# Minibinder variants against a HEPN domain-containing protein

Target, a HEPN domain-containing protein: MFENFIKTGKVRKSEADKALAKSLIEMSQIHLDFASSIQITEKNASPLLVNYYESLREICEAICSLQGYKVYSHEAFTAYLNEQLKEERLAEKFDRLRKLRNGINYYGKQVSKEETQTSAEEIKQIIKELKEKYLKNLF

Starting binder: MNSEKNRVKWPEILLEYLQEKVNSSEQKKKILKILKKMKPYQKYKIARLKEAQKIDGDEETKQEIIFKEKLLAVVEELIKALES

Predicted complex (target, then binder):
């Protein structure tokens, strides 16, 4: 599965890039701080969820960067988490959040204030776990 | 004729919210600092996506570019509004 993304060019192997990983971790924190500074309302629930998701995606990209993978498809992060890291539960959660974000961005899905509140808490926990397990040595 | 039911509109909604709710000099400085970091990052991500599109121009990549270009425009508008 992850190998299929390499074969199709959606993932490319390159040299490990620690500087890029550090930059992605910083940007993840910026997106998280930005979203957290805004009170969730019914009107802004969707854009806030998308910003929370982006902070998580950037952490996944940082981890991939350390292993020399350039990732061009969000689906490949699900495969990486599941197959390379053996984090099946985190992969399932990421994949659900990815589909929710795609529904918002491309298919007109509307999310409630409560859905964004729940997703934001889940995203914060996933980010904490991934940072502790796979990015601790960069700090 | 040009209306699009499924197009993403949240960058404009967020722009309106921040323009209405950012009132103090301290809030302006904090948000402006964040936005000024987001701007070059969004430009970088757009450039990378356009490189990927040259190799494999699938619909997902095209839609992501459109979305990020809208987001960049909102970030630029917010910076301009908060500096004035």
């Amino acid at each position: 599965m992850f190998e299929n993304f390499i074969k199709t060019g959606k993932v490319r192997k390159s040299e490990a890039d620690k500087a890029l990983a550090k930059s992605l971790i910083e940007m993840s924190q910026i997106h998280l701080d930005f979203a957290s500074s805004i009170q969730i309302t019914e009107k802004n629930a969707s854009p806030l969820l998308v910003n929370y998701y982006e902070s998580l995606r950037e952490i996944c990209e940082a981890i991939c960067s350390l292993q020399g993978y350039k990732v061009y498809s969000h689906e490949a992060f699900t495969a990486y988490l599941n197959e390379q890291l053996k984090e099946e539960r985190l992969a399932e959660k990421f994949d659900r959040l990815r589909k929710l974000r795609n529904g918002i961005n491309y298919y007109g899905k509307q999310v409630s204030k409560e859905e964004t509140q729940t997703s934001a808490e889940e995203i914060k926990q996933i980010i904490k776990e991934l940072k502790e397990k796979y990015l601790k040595n960069l700090f | 004729m040009n209306s699009e039911k499924n197009r993403v509109k949240w960058p404009e909604i967020l722009l309106e919210y921040l323009q209405e709710k950012v009132n103090s000099s301290e809030q302006k400085k904090k948000i402006l600092k964040i936005l000024k970091k987001m701007k070059p990052y969004q430009k970088y991500k757009i450039a990378r996506l356009k490189e990927a599109q040259k190799i494999d121009g699938d619909e997902e990549t095209k839609q992501e570019i459109i979305f990020k270009e809208k987001l960049l425009a909102v970030v630029e508008e917010l910076i301009k509004a908060l500096e004035s």

Nothing here comes from a binding experiment; every structure and outcome is a prediction.

## 1. Positions 34 and 45

Two replacements in binder helix 3 come together: I to Y at position 34 and K to H at position 45. I34 rests against target F34, while K45 pairs with target E61 and lies near the like-charged R57.

This variant vs. the parent, here the starting binder: predicted to be equivalent, so the parent stays.

Y34 spreads over target I30, H31 and F34 and hydrogen-bonds to N51. H45 hydrogen-bonds to target R57 but gives up the salt bridge. Gains and losses may cancel, though neither replacement is tested alone.

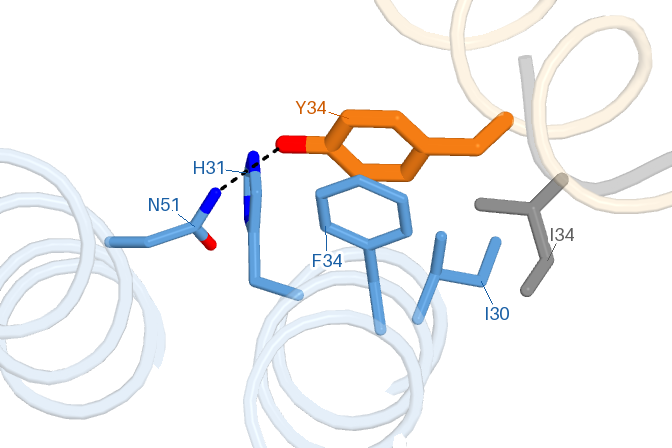
I to Y at position 34 with target I30, H31, F34 and N51, showing the old side chain in gray, the new in orange and target residues in blue. The close-ups each come from a single predicted structure, whose polar contacts are dashed; the text goes by what most predictions agree on, which may be fewer bonds.

## 2. Positions 13 and 67

The replacements are I to N at position 13 (helix 2) and F to Y at position 67 (helix 4). I13 grazes target K43, and F67 lies against target N105.

Regarding the target, this variant is predicted to be as good a binder as the parent, which is kept.

N13 finds no lasting partner, and Y67 still lies against target N105. The ring seems to do the work, with no evident role for the added hydroxyl.

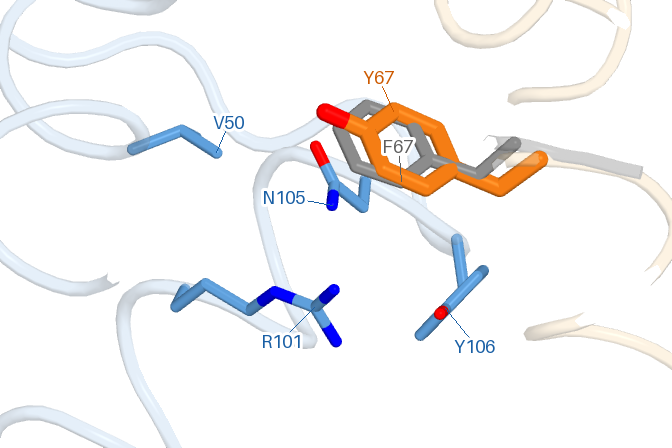
F to Y at position 67, with target V50, R101, N105 and Y106.

## 3. Positions 41 and 55

Here Y to H at position 41 and I to Y at position 55, both in helix 3, are examined. Y41 fits against target M27, H31 and E58 and hydrogen-bonds to R57 and E58. I55 leans on target R12.

Predicted binding is essentially unaffected, and neither replacement is adopted.

The smaller H41 keeps the contact with target M27 and the hydrogen bond to E58, while Y55 only brushes R12. Salt bridges from binder K37 to target E26 and binder D56 to target K10 also vanish. Why these losses cost so little is unclear.

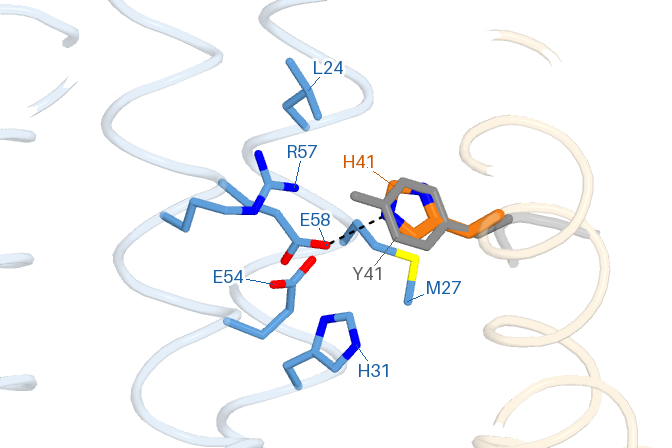
Y to H at position 41, with target L24, M27, H31, E54, R57 and E58.

## 4. Position 18

Binder L18, in helix 2, touches target F34. Replacing it, L to A at position 18, leaves predicted binding as is, and the parent stands.

A18 no longer holds a target contact, but binder R7 now meets target N105 and binder I13 meets target N44. These may compensate, or the leucine may contribute little.

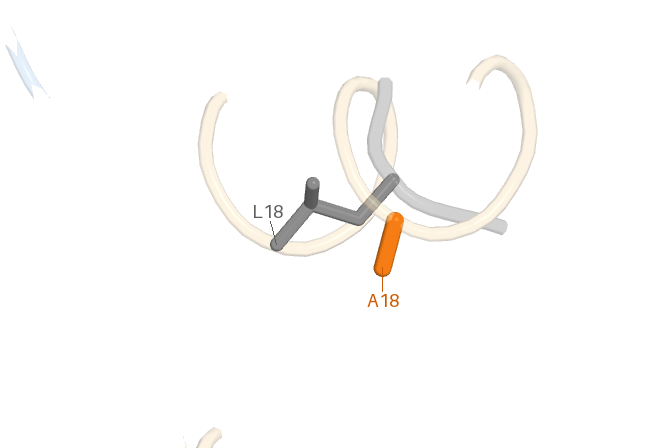
L to A at position 18, with the old binder overlaid on the new pose and no target residue near enough to draw.

## 5. Position 48

The replacement is R to Q at position 48, where the helix 3 arginine forms a salt bridge with target E61.

Q48 vs. the parent: equivalent in the prediction, so R48 remains.

The glutamine hydrogen-bonds to the backbone of target V71 and lies against Y72. A neutral polar side chain can apparently make up for the charge pair by finding other partners.

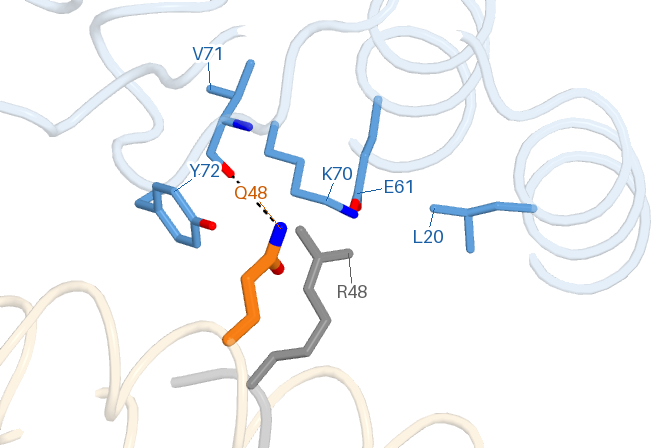
R to Q at position 48, with target L20, E61, K70, V71 and Y72.

## 6. Position 56

This variant carries D to E at position 56, in helix 3. D56 is salt-bridged to target K10.

The variant is expected to bind the target as well as the parent does, and it is set aside.

E56 touches target T8 and uses its backbone to hydrogen-bond to K10, while binder E60 comes near the like-charged target E75. The longer acid seems only to exchange contacts of similar value.

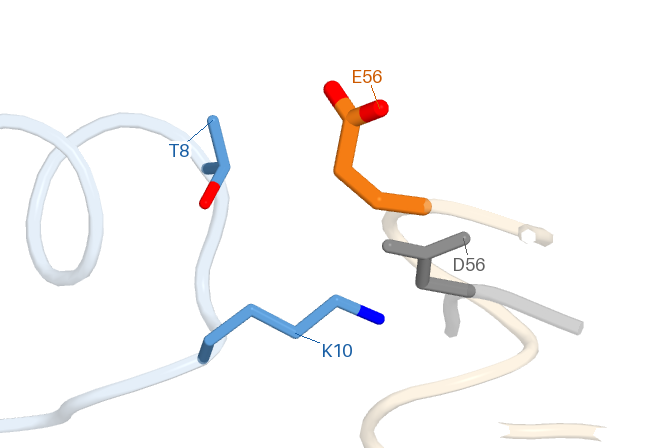
D to E at position 56, with target T8 and K10.

## 7. Position 68

Here K to R at position 68, in helix 4, is examined. K68 makes only glancing contact with target E54.

Predicted binding is enhanced, and this variant becomes the parent.

R68 forms a salt bridge with target E54, and binder E64 gains a hydrogen bond to target H74. Arginine's longer reach and broad guanidinium group probably engage E54 better than lysine does, enough to outweigh the nearby positive charge of target R57.

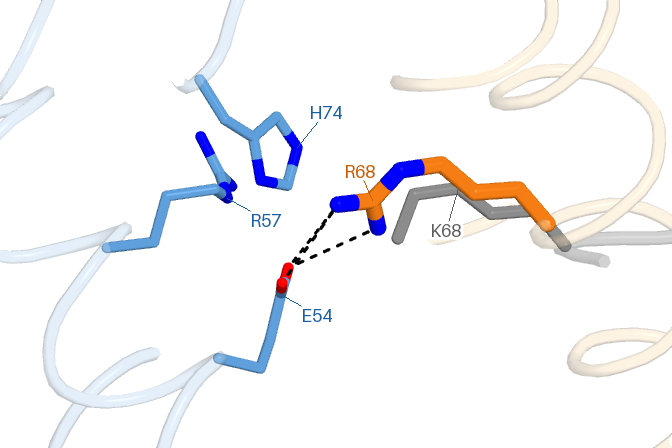
K to R at position 68, with target E54, R57 and H74.

## 8. Position 52

Binder A52, in helix 3, sits against target Y72. Replacing it, A to Y at position 52, strengthens predicted binding, and the variant is the new parent.

Y52 keeps the contact with target Y72 and extends to G9. The ring likely fills space that alanine leaves open, and glycine, lacking a side chain, allows a close approach.

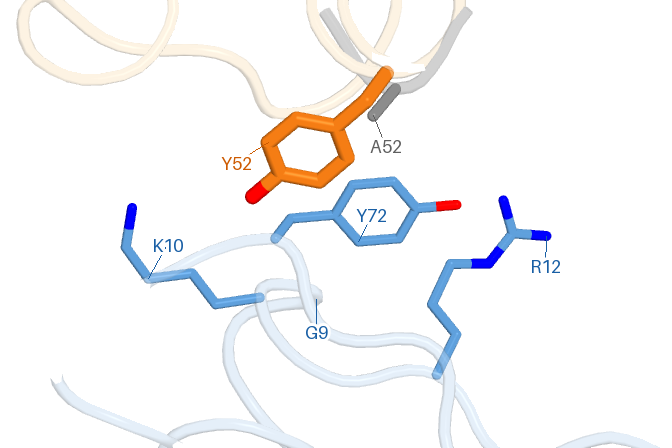
A to Y at position 52, with target G9, K10, R12 and Y72.

## 9. Position 55

The replacement is I to E at position 55. In the current parent, I55 has no consistent target contact.

E55 vs. the parent: computed to be equivalent, so I55 stays.

The glutamate forms a salt bridge with target R12. Such a pair may gain little if it is exposed, since water already satisfies both charges.

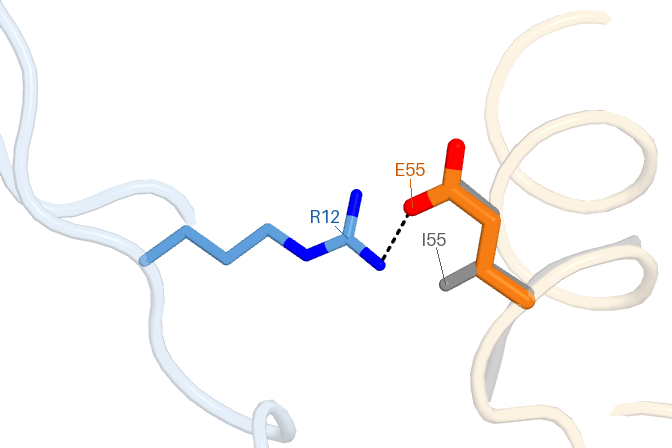
I to E at position 55, with target R12.

## 10. Position 68

This variant carries R to Y at position 68. R68 pairs with target E54, close to the positively charged target R57 and R101.

Regarding the target, the variant is predicted to be a worse binder than the parent, and R68 is retained.

Y68 rests on target E54 and hydrogen-bonds to it, but offers no charge. Together with the lysine comparison, this suggests that the site favors a positive group able to pair closely with E54.

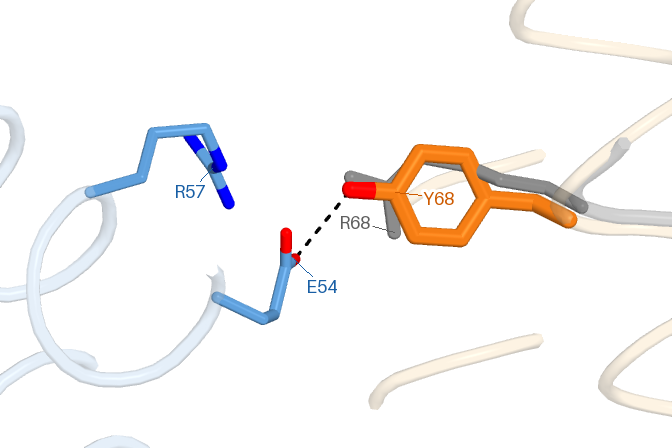
R to Y at position 68, with target E54 and R57.

## 11. Position 6

Here N to S at position 6, in helix 1, is examined. N6 just skims target G108.

Modelled binding is unaffected, and the parent continues.

S6 has no stable target contact. Binder W10 picks up target N51, while binder I13 loses target K43. Position 6 appears peripheral.

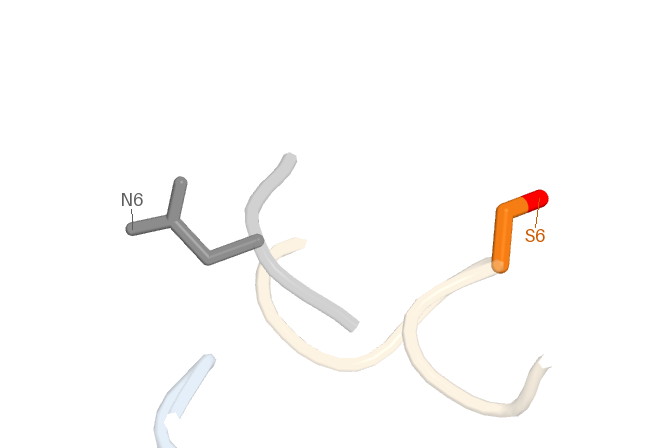
N to S at position 6, with the old binder overlaid on the new pose and no target residue near enough to draw.

## 12. Position 52

Binder Y52 lies against target G9 and Y72. Replacing it, Y to W at position 52, weakens predicted binding, so the tyrosine is kept.

W52 still touches target Y72 but meets K10 in place of G9. With both alanine and tryptophan behind tyrosine, the site probably rewards a particular shape more than bulk alone.

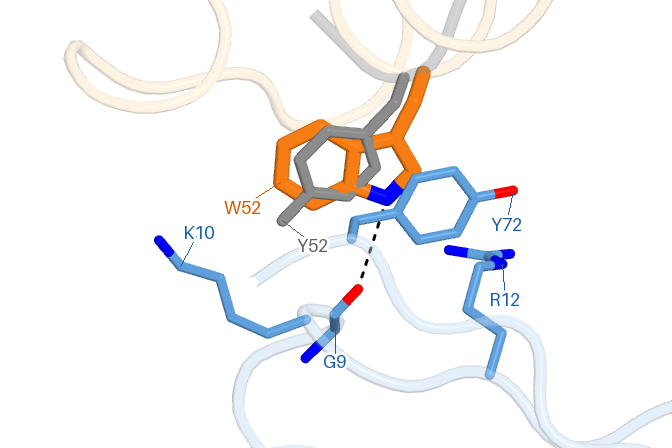
Y to W at position 52, with target G9, K10, R12 and Y72.

## 13. Position 60

The replacement is E to L at position 60, in helix 4. E60 lightly touches target S73 and H74.

L60 vs. the parent: predicted to be weaker, and E60 remains.

The leucine settles on no target residue. Binder R48 loses its contact with target Y72, while binder Y44 gains one with target L20. A nonpolar side chain may suit these polar surroundings poorly, though the faint original contacts do not fully explain the decline.

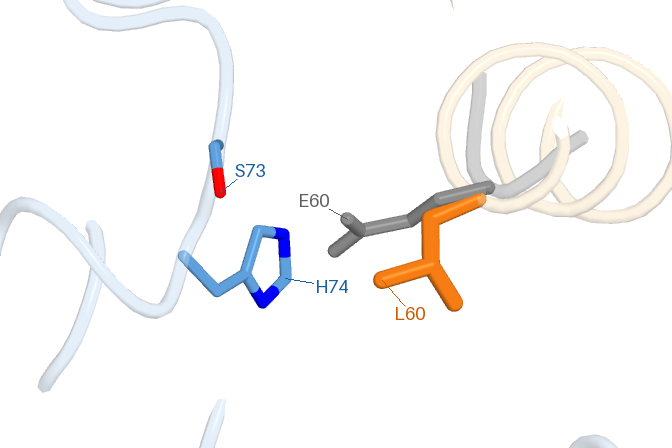
E to L at position 60, with target S73 and H74.

## 14. Positions 34 and 63

This variant combines I to L at position 34 with Q to R at position 63, in helix 4. I34 touches target D33 and F34, and Q63 rests on target Y106.

It is predicted to be a better binder than the parent, and both replacements carry forward.

L34 adds target I30 to its contacts, and R63 stays on target Y106 while hydrogen-bonding to Y107. Binder M38 also reaches target I30, and binder L14 shifts from target F34 to P47. Closer nonpolar packing and the hydrogen bond could each help, but their effects cannot be separated.

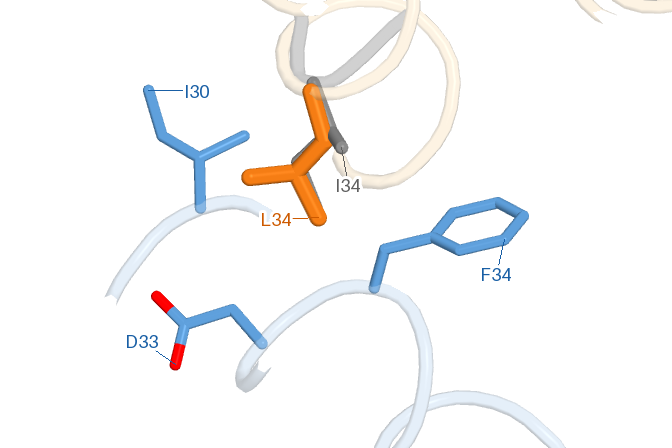
I to L at position 34, with target I30, D33 and F34.

## 15. Positions 34 and 42

Here L to V at position 34 and Q to E at position 42, both in helix 3, are examined. L34 covers target I30, D33 and F34, while Q42 grazes target H31.

Predicted binding is greatly diminished, and the parent stays.

The shorter V34 retains only a faint contact with target I30, and E42 puts a negative charge near target E54. Binder M38 loses target I30, and binder I13 loses target N44. Poorer packing, repulsion or both could be responsible.

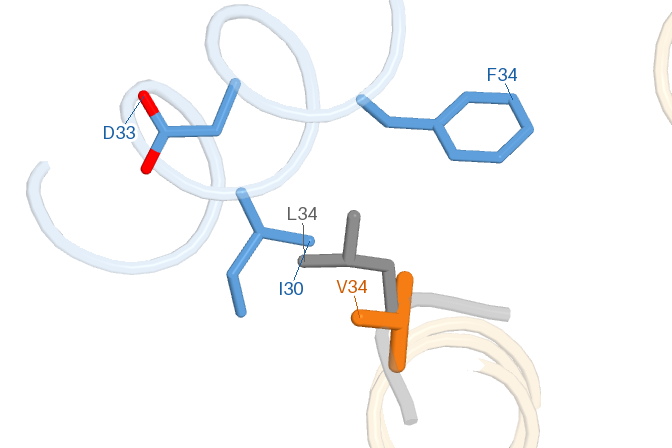
L to V at position 34, with target I30, D33 and F34.

## 16. Positions 3 and 55

Binder S3, in helix 1, has no regular target partner, and binder I55 only brushes target R12. Replacing both, S to Y at position 3 and I to E at position 55, leaves predicted binding as is. Neither is adopted.

Y3 lies against target N105 and Y106, and E55 again pairs with target R12. Added contacts at these apparently peripheral positions seem to bring little.

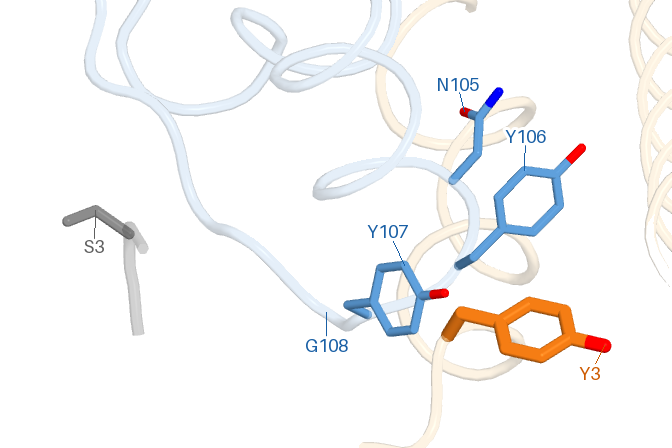
S to Y at position 3, with the old binder overlaid on the new pose, beside target N105, Y106, Y107 and G108.

## The final design and what the target favors

The best design is variant 14: MNSEKNRVKWPEILLEYLQEKVNSSEQKKKILKLLKKMKPYQKYKIARLKEYQKIDGDEETKREIIFREKLLAVVEELIKALES

It carries K to R at position 68, A to Y at position 52, I to L at position 34 and Q to R at position 63. Its predicted binding is far better than that of the starting binder, and the interface is modelled with confidence.

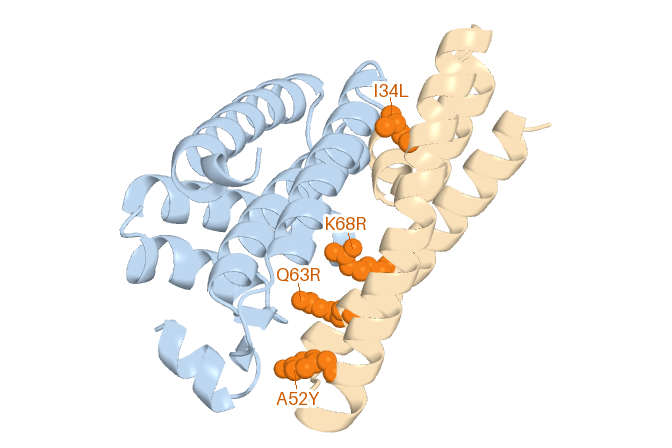
The final complex, with the target in pale blue, the binder in pale orange and side chains that differ from the start as orange spheres.

The predictions most clearly favor arginine at binder position 68, paired with target E54, and tyrosine at position 52, against target G9, R12 and Y72. In the final model, that tyrosine also hydrogen-bonds to the G9 backbone. Glutamate is preferred to leucine at position 60, where it ends up pairing with target K10 and hydrogen-bonding to S73 and the H74 backbone. Leucine at 34 and arginine at 63 are favored as a pair.

In the model, binder L18, I31, L34, L35 and M38 form a nonpolar cover around target F34, with L34 and M38 also reaching I30. Aromatic binder residues W10, Y41 and F67 lie against target P47, M27 and N105 respectively. Binder K45 and R48 meet target E61, and binder E64 meets target R101, although positions 41, 45 and 48 tolerate the replacements tried.

The predictions argue against tyrosine at 68, tryptophan at 52, leucine at 60 and especially valine at 34 combined with glutamate at 42. Extra contacts from positions 3 and 55 bring no predicted gain.